The binder covered a mostly helical surface of a muconolactone isomerase domain-containing protein from Sphingomonadales, where a nonpolar patch lies among charged side chains. All structures and binding effects described here were computed, and none were measured.

Target sequence: MLYLVKLYADQQALGGGDKRIEIGAGDAAQARLWKAEGRLMGLWRRADCGGAVFVIDAESHEALASDLQALPLFPYLRNIKVTPLLAHPAFPECSKS

Starting binder, an 83-residue minibinder: SKLAKLLEIAYAIFGIDENGKITGGRAKVPEKRLAKRAKKYSKKELKKLRKRLKKLAKKNKNKKAEKEFDKFVDKLLELAANQ

Co-folded model of the target and the binder:
């Protein structure tokens, strides 16, 4: 099942030092894993700042929660919005992972 | 291909690119998900993975990576053999 995930991170809690760099590198590695698995449909930075938006294929709500918790960024997330998606009947190809 | 997908997964886990260079971060994968994926591959395919990762480690003169790759493939072989 596809999920639209919208994240904001607490920029003040993250700071600007080595911790932020390590978190960013770990987040990128996790996204790279999801792409290699064929589960990451898209990933974007939010233009309004401080977050990301992505579409991910997960087996269940529990599996998605586990995927989010694997992100080093997870302890610093302040707003997580998840929208389960169905294929649109006119464009079923847009929902293939 | 099946092997190419498994190689890309290994690269993300070990934080390396296709040339064996460090990319700065490592992905986490739950053991259950790793086991499910390992069972999709034959013993022969997992031994091919070992060979490809070993070649990459030697090309980069990285003996520590060679040991980590061997341990990883041993784990995959074990997970693939278990019911």
């Amino acid at each position: 099942m596809l999920y639209l995930v919208k994240l904001y991170a607490d920029q003040q809690a993250l700071g600007g030092g080595d911790k932020r760099i390590e978190i960013g590198a770990g987040d990128a590695a996790q996204a790279r894993l999801w792409k290699a698995e064929g589960r990451l449909m898209g990933l974007w930075r939010r233009a309004d700042c401080g977050g990301a938006v992505f579409v991910i294929d997960a087996e269940s709500h529990e599996a998605l929660a586990s995927d989010l918790q694997a992100l080093p960024l997870f302890p610093y997330l302040r707003n997580i919005k998840v929208t389960p998606l169905l294929a649109h009947p006119a464009f079923p190809e847009c929902s293939k992972s | 291909s099946k092997l190419a997908k498994l190689l890309e997964i290994a690269y993300a886990i070990f934080g390396i690119d296709e040339n064996g260079k460090i990319t700065g971060g490592r992905a986490k994968v739950p053991e259950k998900r790793l086991a499910k994926r390992a069972k999709k591959y034959s013993k022969k395919e997992l031994k091919k993975l070992r060979k490809r990762l070993k070649k990459l480690a030697k090309k980069n003169k990285n003996k520590k990576a060679e040991k980590e790759f061997d341990k990883f493939v041993d784990k995959l072989l074990e997970l693939a053999a278990n019911q």

At the start, I9 and A12 in the binder's first helix and A27 in its loop converged on target L33. Binder I16 and K28 made backbone hydrogen bonds to target R32 and Q30. From the second helix, binder R33 and K36 formed salt bridges with target D67 and E59. Each round was built on the best design so far, called the reference, and compared with it.

## Round 1: G24D

G24D was predicted to weaken binding. In the binder's loop, aspartate only grazed target A25, as glycine had. Binder R37 gained a hydrogen bond to the backbone of target E37, but binder I16 lost its bond to target R32. The loop may need glycine's flexibility. The starting design remained the reference.

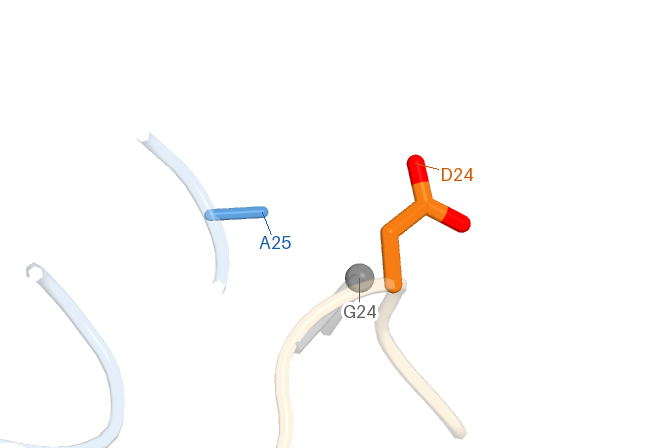
Binder G24D beside target A25, with the old side chain in gray, the new one in orange and target residues in blue. In every panel, a dashed line is a polar contact in that particular model; a bond that most other predictions lack is treated as absent in the text.

## Round 2: K5R

K5R made the binder bind better in the model. In the first helix, lysine had hardly reached target A36, whereas arginine rested against it, perhaps helped by its broad, flat tip. Binder R33 also settled against target R39, and binder R37 hydrogen-bonded to the backbone of target E37. This design became the reference.

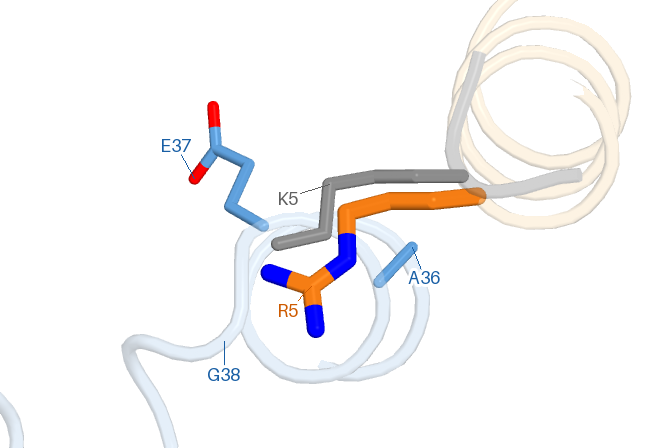
Binder K5R with target A36, E37 and G38.

## Round 3: G24K

At first look, G24K seemed to hurt predicted binding. Lysine brushed target I21 as well as A25 but gripped neither. With both charges now unfavorable here, the loss of glycine seemed a likelier cause than the sign of the charge. The edit was dropped.

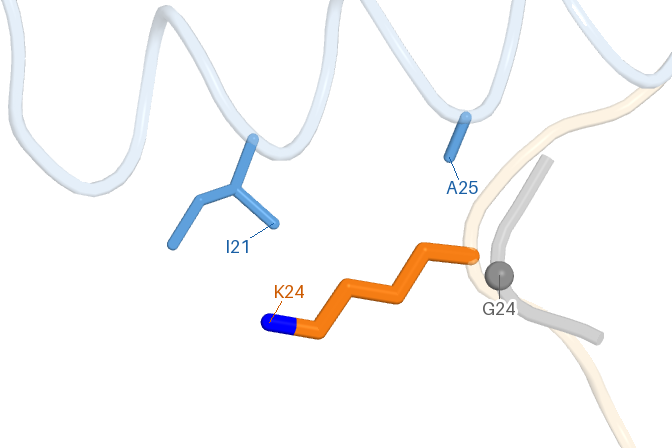
Binder G24K with target I21 and A25.

## Round 4: I9Q

I9Q weakened computed binding. Glutamine lay against the same target residues as isoleucine had: L33, A36 and E37. The difference was probably chemical, since a polar amide gives up favorable interactions with water when pressed against nonpolar side chains. The reference kept I9.

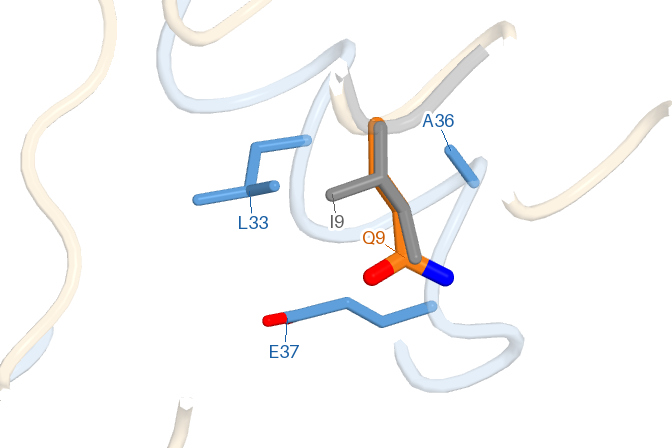
Binder I9Q with target L33, A36 and E37.

## Round 5: E8N/R33Y

With E8N/R33Y, the binder was expected to bind far worse. N8 sat closer against target A36 than glutamate had. Y33 lay on target A63 and S66, giving up arginine's contact with target R39 and its salt bridge to target D67. Binder R37 traded its backbone hydrogen bond for a salt bridge with target E37, close to the like-charged target R39, and binder I16 lost its bond to target R32. The cost could not be assigned to either edit, and neither was kept.

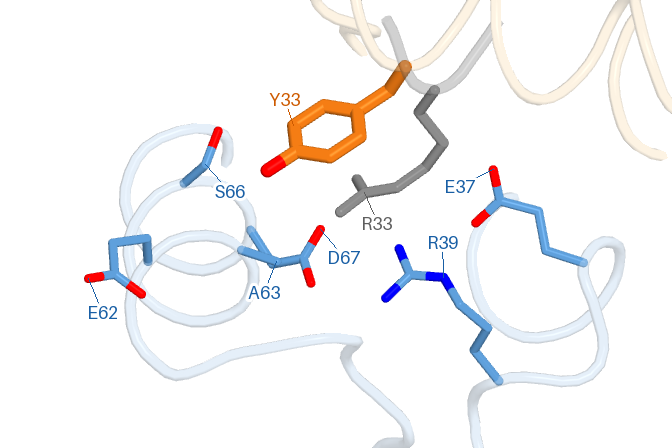
Binder R33Y with target E37, R39, E62, A63, S66 and D67.

## Round 6: R5Y/G25N

R5Y/G25N appeared to hurt modelled binding badly. Tyrosine scarcely met target A36, where arginine had rested. In the loop, N25 only skimmed target A25 and A29. Binder I9 also came away from target L33, and binder A27 from target A29, suggesting a looser fit at the center. The reference stood.

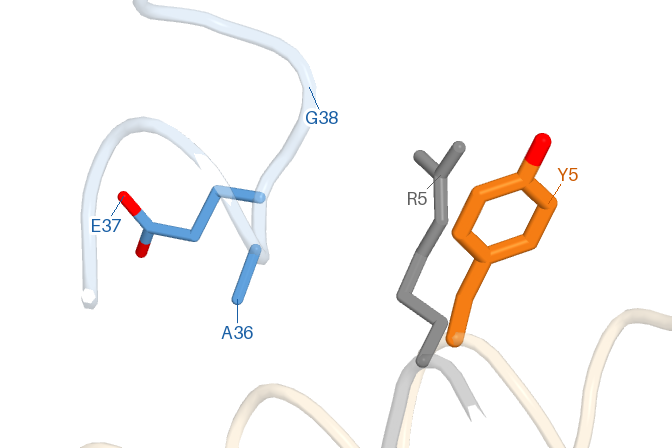
Binder R5Y with target A36, E37 and G38.

## Round 7: R37V

R37V had essentially no effect on predicted binding. In the second helix, valine replaced arginine's hydrogen bond to the backbone of target E37 with simple packing against that residue, while binder K36 drew closer to target E59. The bond was apparently replaceable, but the edit was not carried forward.

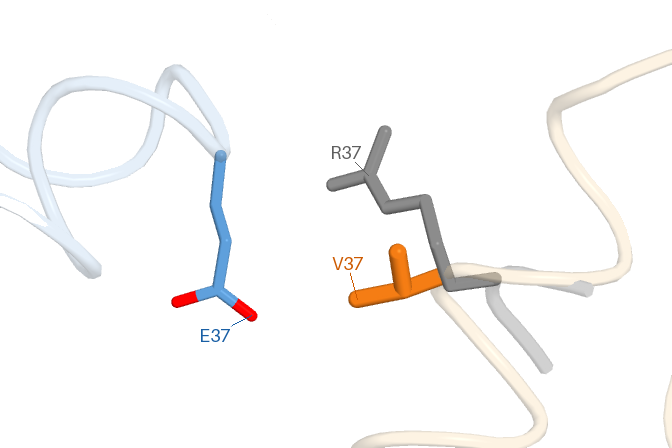
Binder R37V with target E37.

## Round 8: V29M/R37G

In the model, V29M/R37G left the binder binding about as well as before. The longer methionine reached from the loop onto target L33 and E37, whereas valine had just brushed L33. G37 made no lasting contact, and binder I9 lost touch with target E37. Gains and losses may have cancelled, and the reference was unchanged.

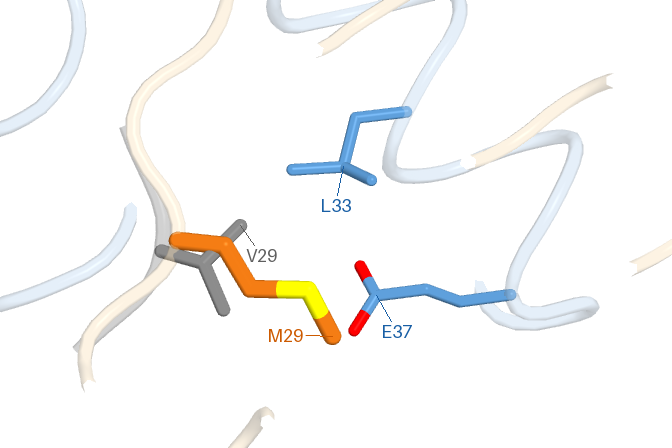
Binder V29M with target L33 and E37.

## Round 9: R5F

R5F looked very damaging to predicted binding. Like tyrosine, phenylalanine made only glancing contact with target A36, and this time no second edit was involved. A rigid ring may be unable to follow arginine's path to the target, though that one contact hardly explained so large a loss. R5 stayed.

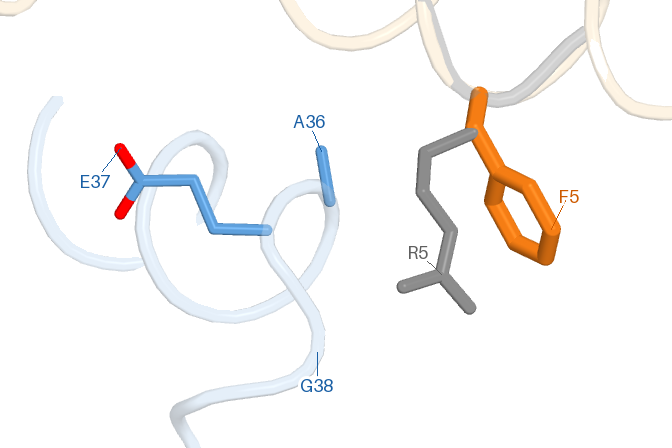
Binder R5F with target A36, E37 and G38.

## Round 10: A12I/R26K

A12I/R26K sharply weakened computed binding. I12 added target A29 to alanine's contacts with target R32 and L33, while K26 stayed as peripheral as arginine had been. Binder E8 gained contact with target A36 and binder R33 a salt bridge to target E59, but binder I16 lost its hydrogen bond to target R32. The branched isoleucine may have crowded a tight spot, although it was never tested alone. Both edits were discarded.

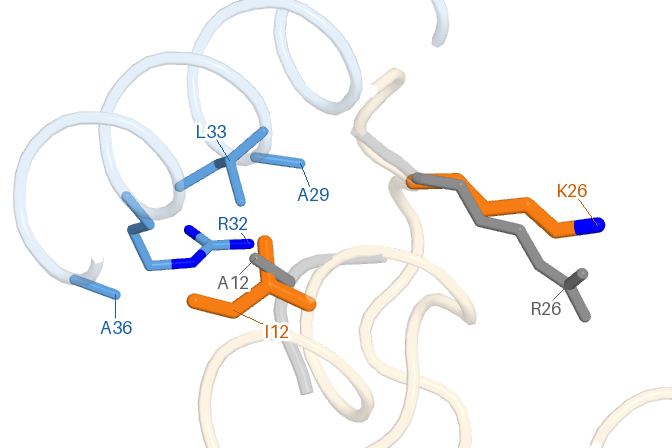
Binder A12I/R26K with target A29, R32, L33 and A36.

## Round 11: I13L/R37Q

I13L/R37Q gave a binder predicted to bind better. In the first helix, leucine settled onto target L33, which isoleucine had only grazed, plausibly because it branches farther from the backbone. Q37 kept the hydrogen bond to the backbone of target E37 and also lay against that residue. Binder R33 gained contact with target E37 as binder I9 lost it. Neither edit was isolated, and both entered the new reference.

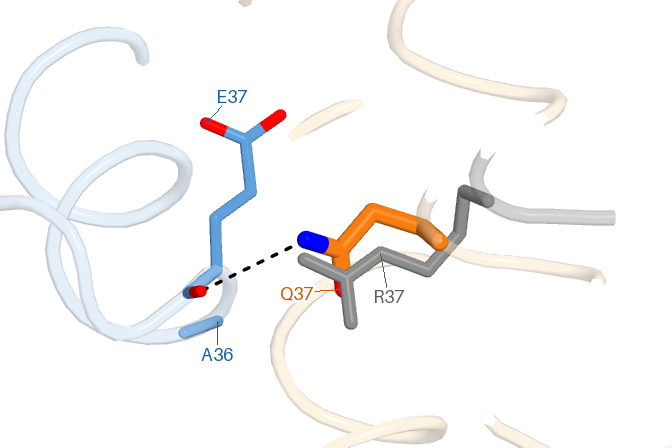
Binder R37Q with target A36 and E37.

## Round 12: Y11K/L13F

Y11K/L13F seemed to hurt modelled binding severely. Binder Y11 had lain against target R32 and L13 against target L33, and neither replacement held a steady contact. The salt bridge from binder E8 to target R32 vanished, as did the hydrogen bond from binder Q37 to target E37. Lysine may have been repelled by the arginine, and phenylalanine may have been too bulky. The pair was dropped.

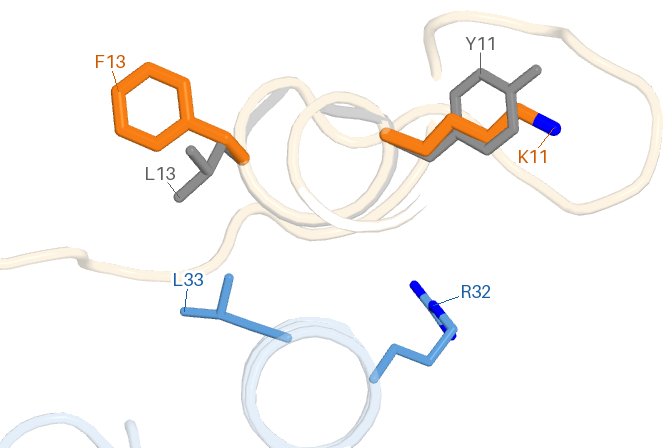
Binder Y11K/L13F with target R32 and L33.

## Round 13: R33Q/Q37T

R33Q/Q37T left computed binding about the same. Q33 lost the salt bridge to target D67 and only skimmed target E37 and R39, while T37 lost the hydrogen bond to target E37. Removing a positive charge from beside target R39 may have offset these losses. The salt bridge therefore looked dispensable, at least in this combination. The reference stood.

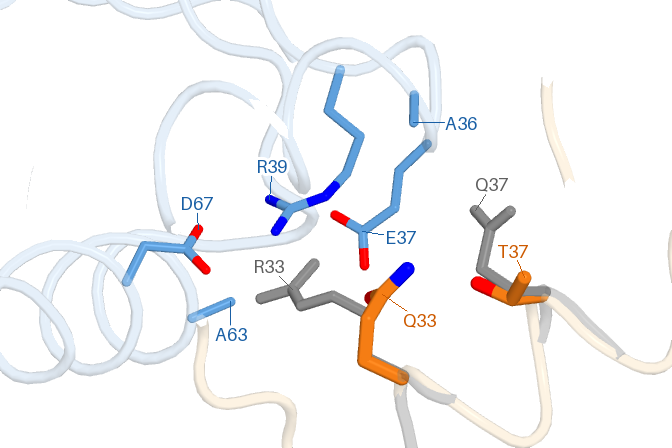
Binder R33Q/Q37T with target A36, E37, R39, A63 and D67.

## Round 14: G25Y

G25Y made the binder bind worse in the model. Glycine had lightly touched target A25, G26 and A29, whereas tyrosine pressed against target E22 and A25. However, binder I9 lost contact with target L33, as it had in the design containing G25N. A side chain here may shift the binder off the central patch. G25 was retained.

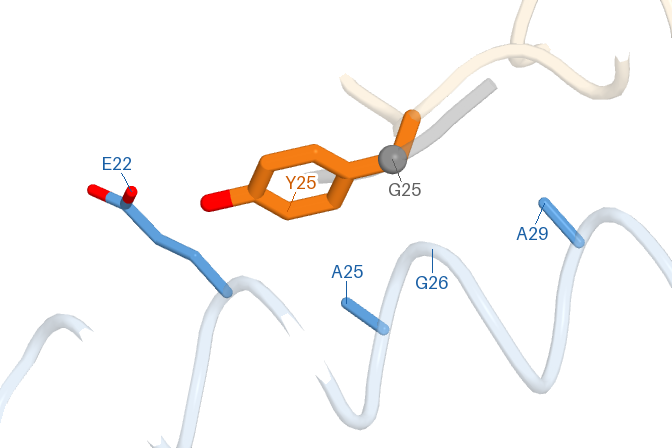
Binder G25Y with target E22, A25, G26 and A29.

## Round 15: Y11E/K36A

Y11E/K36A appeared to hurt predicted binding. Despite its complementary charge, E11 hardly reached target R32, where the tyrosine ring had rested. A36 in the binder could not replace lysine's salt bridge to target E59. Binder E8 also lost its salt bridge to target R32, and binder R33 its contact with target E37. Either edit could have been responsible, and neither was kept.

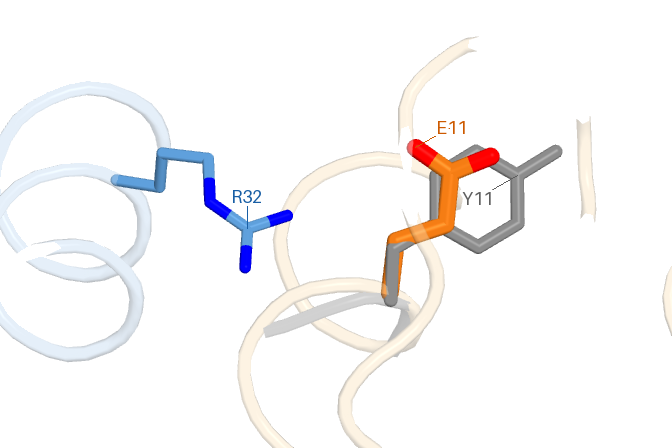
Binder Y11E with target R32.

## Round 16: Y11W/G24L

Y11W/G24L was predicted to weaken binding. Tryptophan, although aromatic, did not maintain tyrosine's contact with target R32. L24 packed against target A25, which glycine had only brushed, and binder R5 gained a hydrogen bond to the backbone of target A36. These gains apparently did not make up for replacing tyrosine, glycine or both. The reference was unchanged.

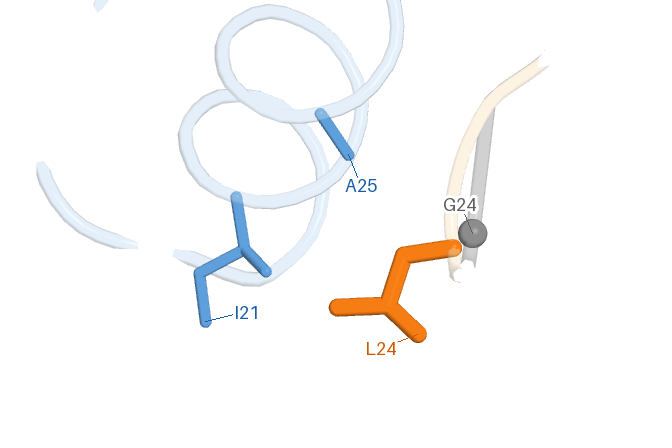
Binder G24L with target I21 and A25.

## Round 17: G24F

G24F made the binder bind worse in the prediction. Glycine had grazed target E22 and A25, and phenylalanine grazed only A25. The contacts explained little, but acidic, basic and nonpolar replacements had all fared worse, which pointed to a need for glycine's backbone freedom. The edit was dropped.

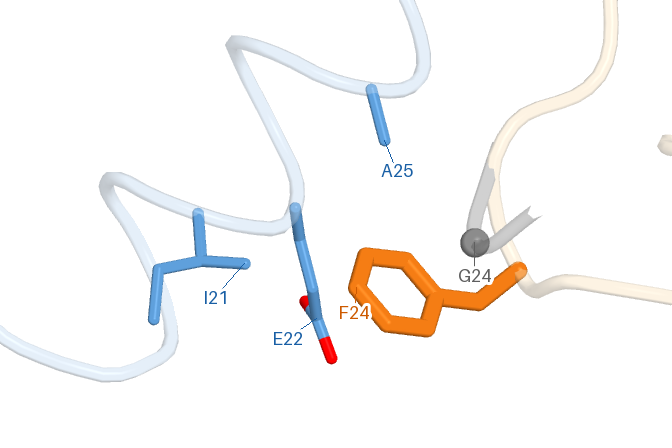
Binder G24F with target I21, E22 and A25.

## What the predictions favor

The best design came from round 11 and carried K5R/I13L/R37Q. It was predicted to bind better than the starting design, with a confidently modelled interface.

Final binder: SKLARLLEIAYALFGIDENGKITGGRAKVPEKRLAKQAKKYSKKELKKLRKRLKKLAKKNKNKKAEKEFDKFVDKLLELAANQ

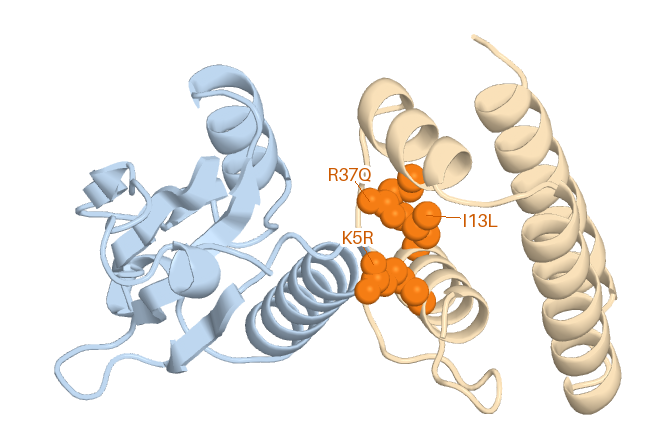
The final complex, with the target in pale blue, the binder in pale orange and side chains that differ from the start as orange spheres.

The predictions favored a snug nonpolar cluster around target L33, formed by binder I9, A12, L13, A27 and V29. A polar residue at binder position 9 was costly, and designs with more bulk at 12 or 13 fared far worse, though only paired edits tested this.

Beside that cluster, the models preferred arginine at binder position 5, against target A36. Target R32 was best served by the ring of binder Y11, a salt bridge from binder E8 and a backbone hydrogen bond from binder I16, while binder K28 hydrogen-bonded to target Q30. In the second helix, binder K36 paired with target E59, position 37 tolerated varied side chains, and position 33 accepted glutamine in one combination.

The predictions argued against aromatic rings at binder position 5, replacing Y11, and adding side chains at G24 or G25, where new contacts at the edge never brought a net gain.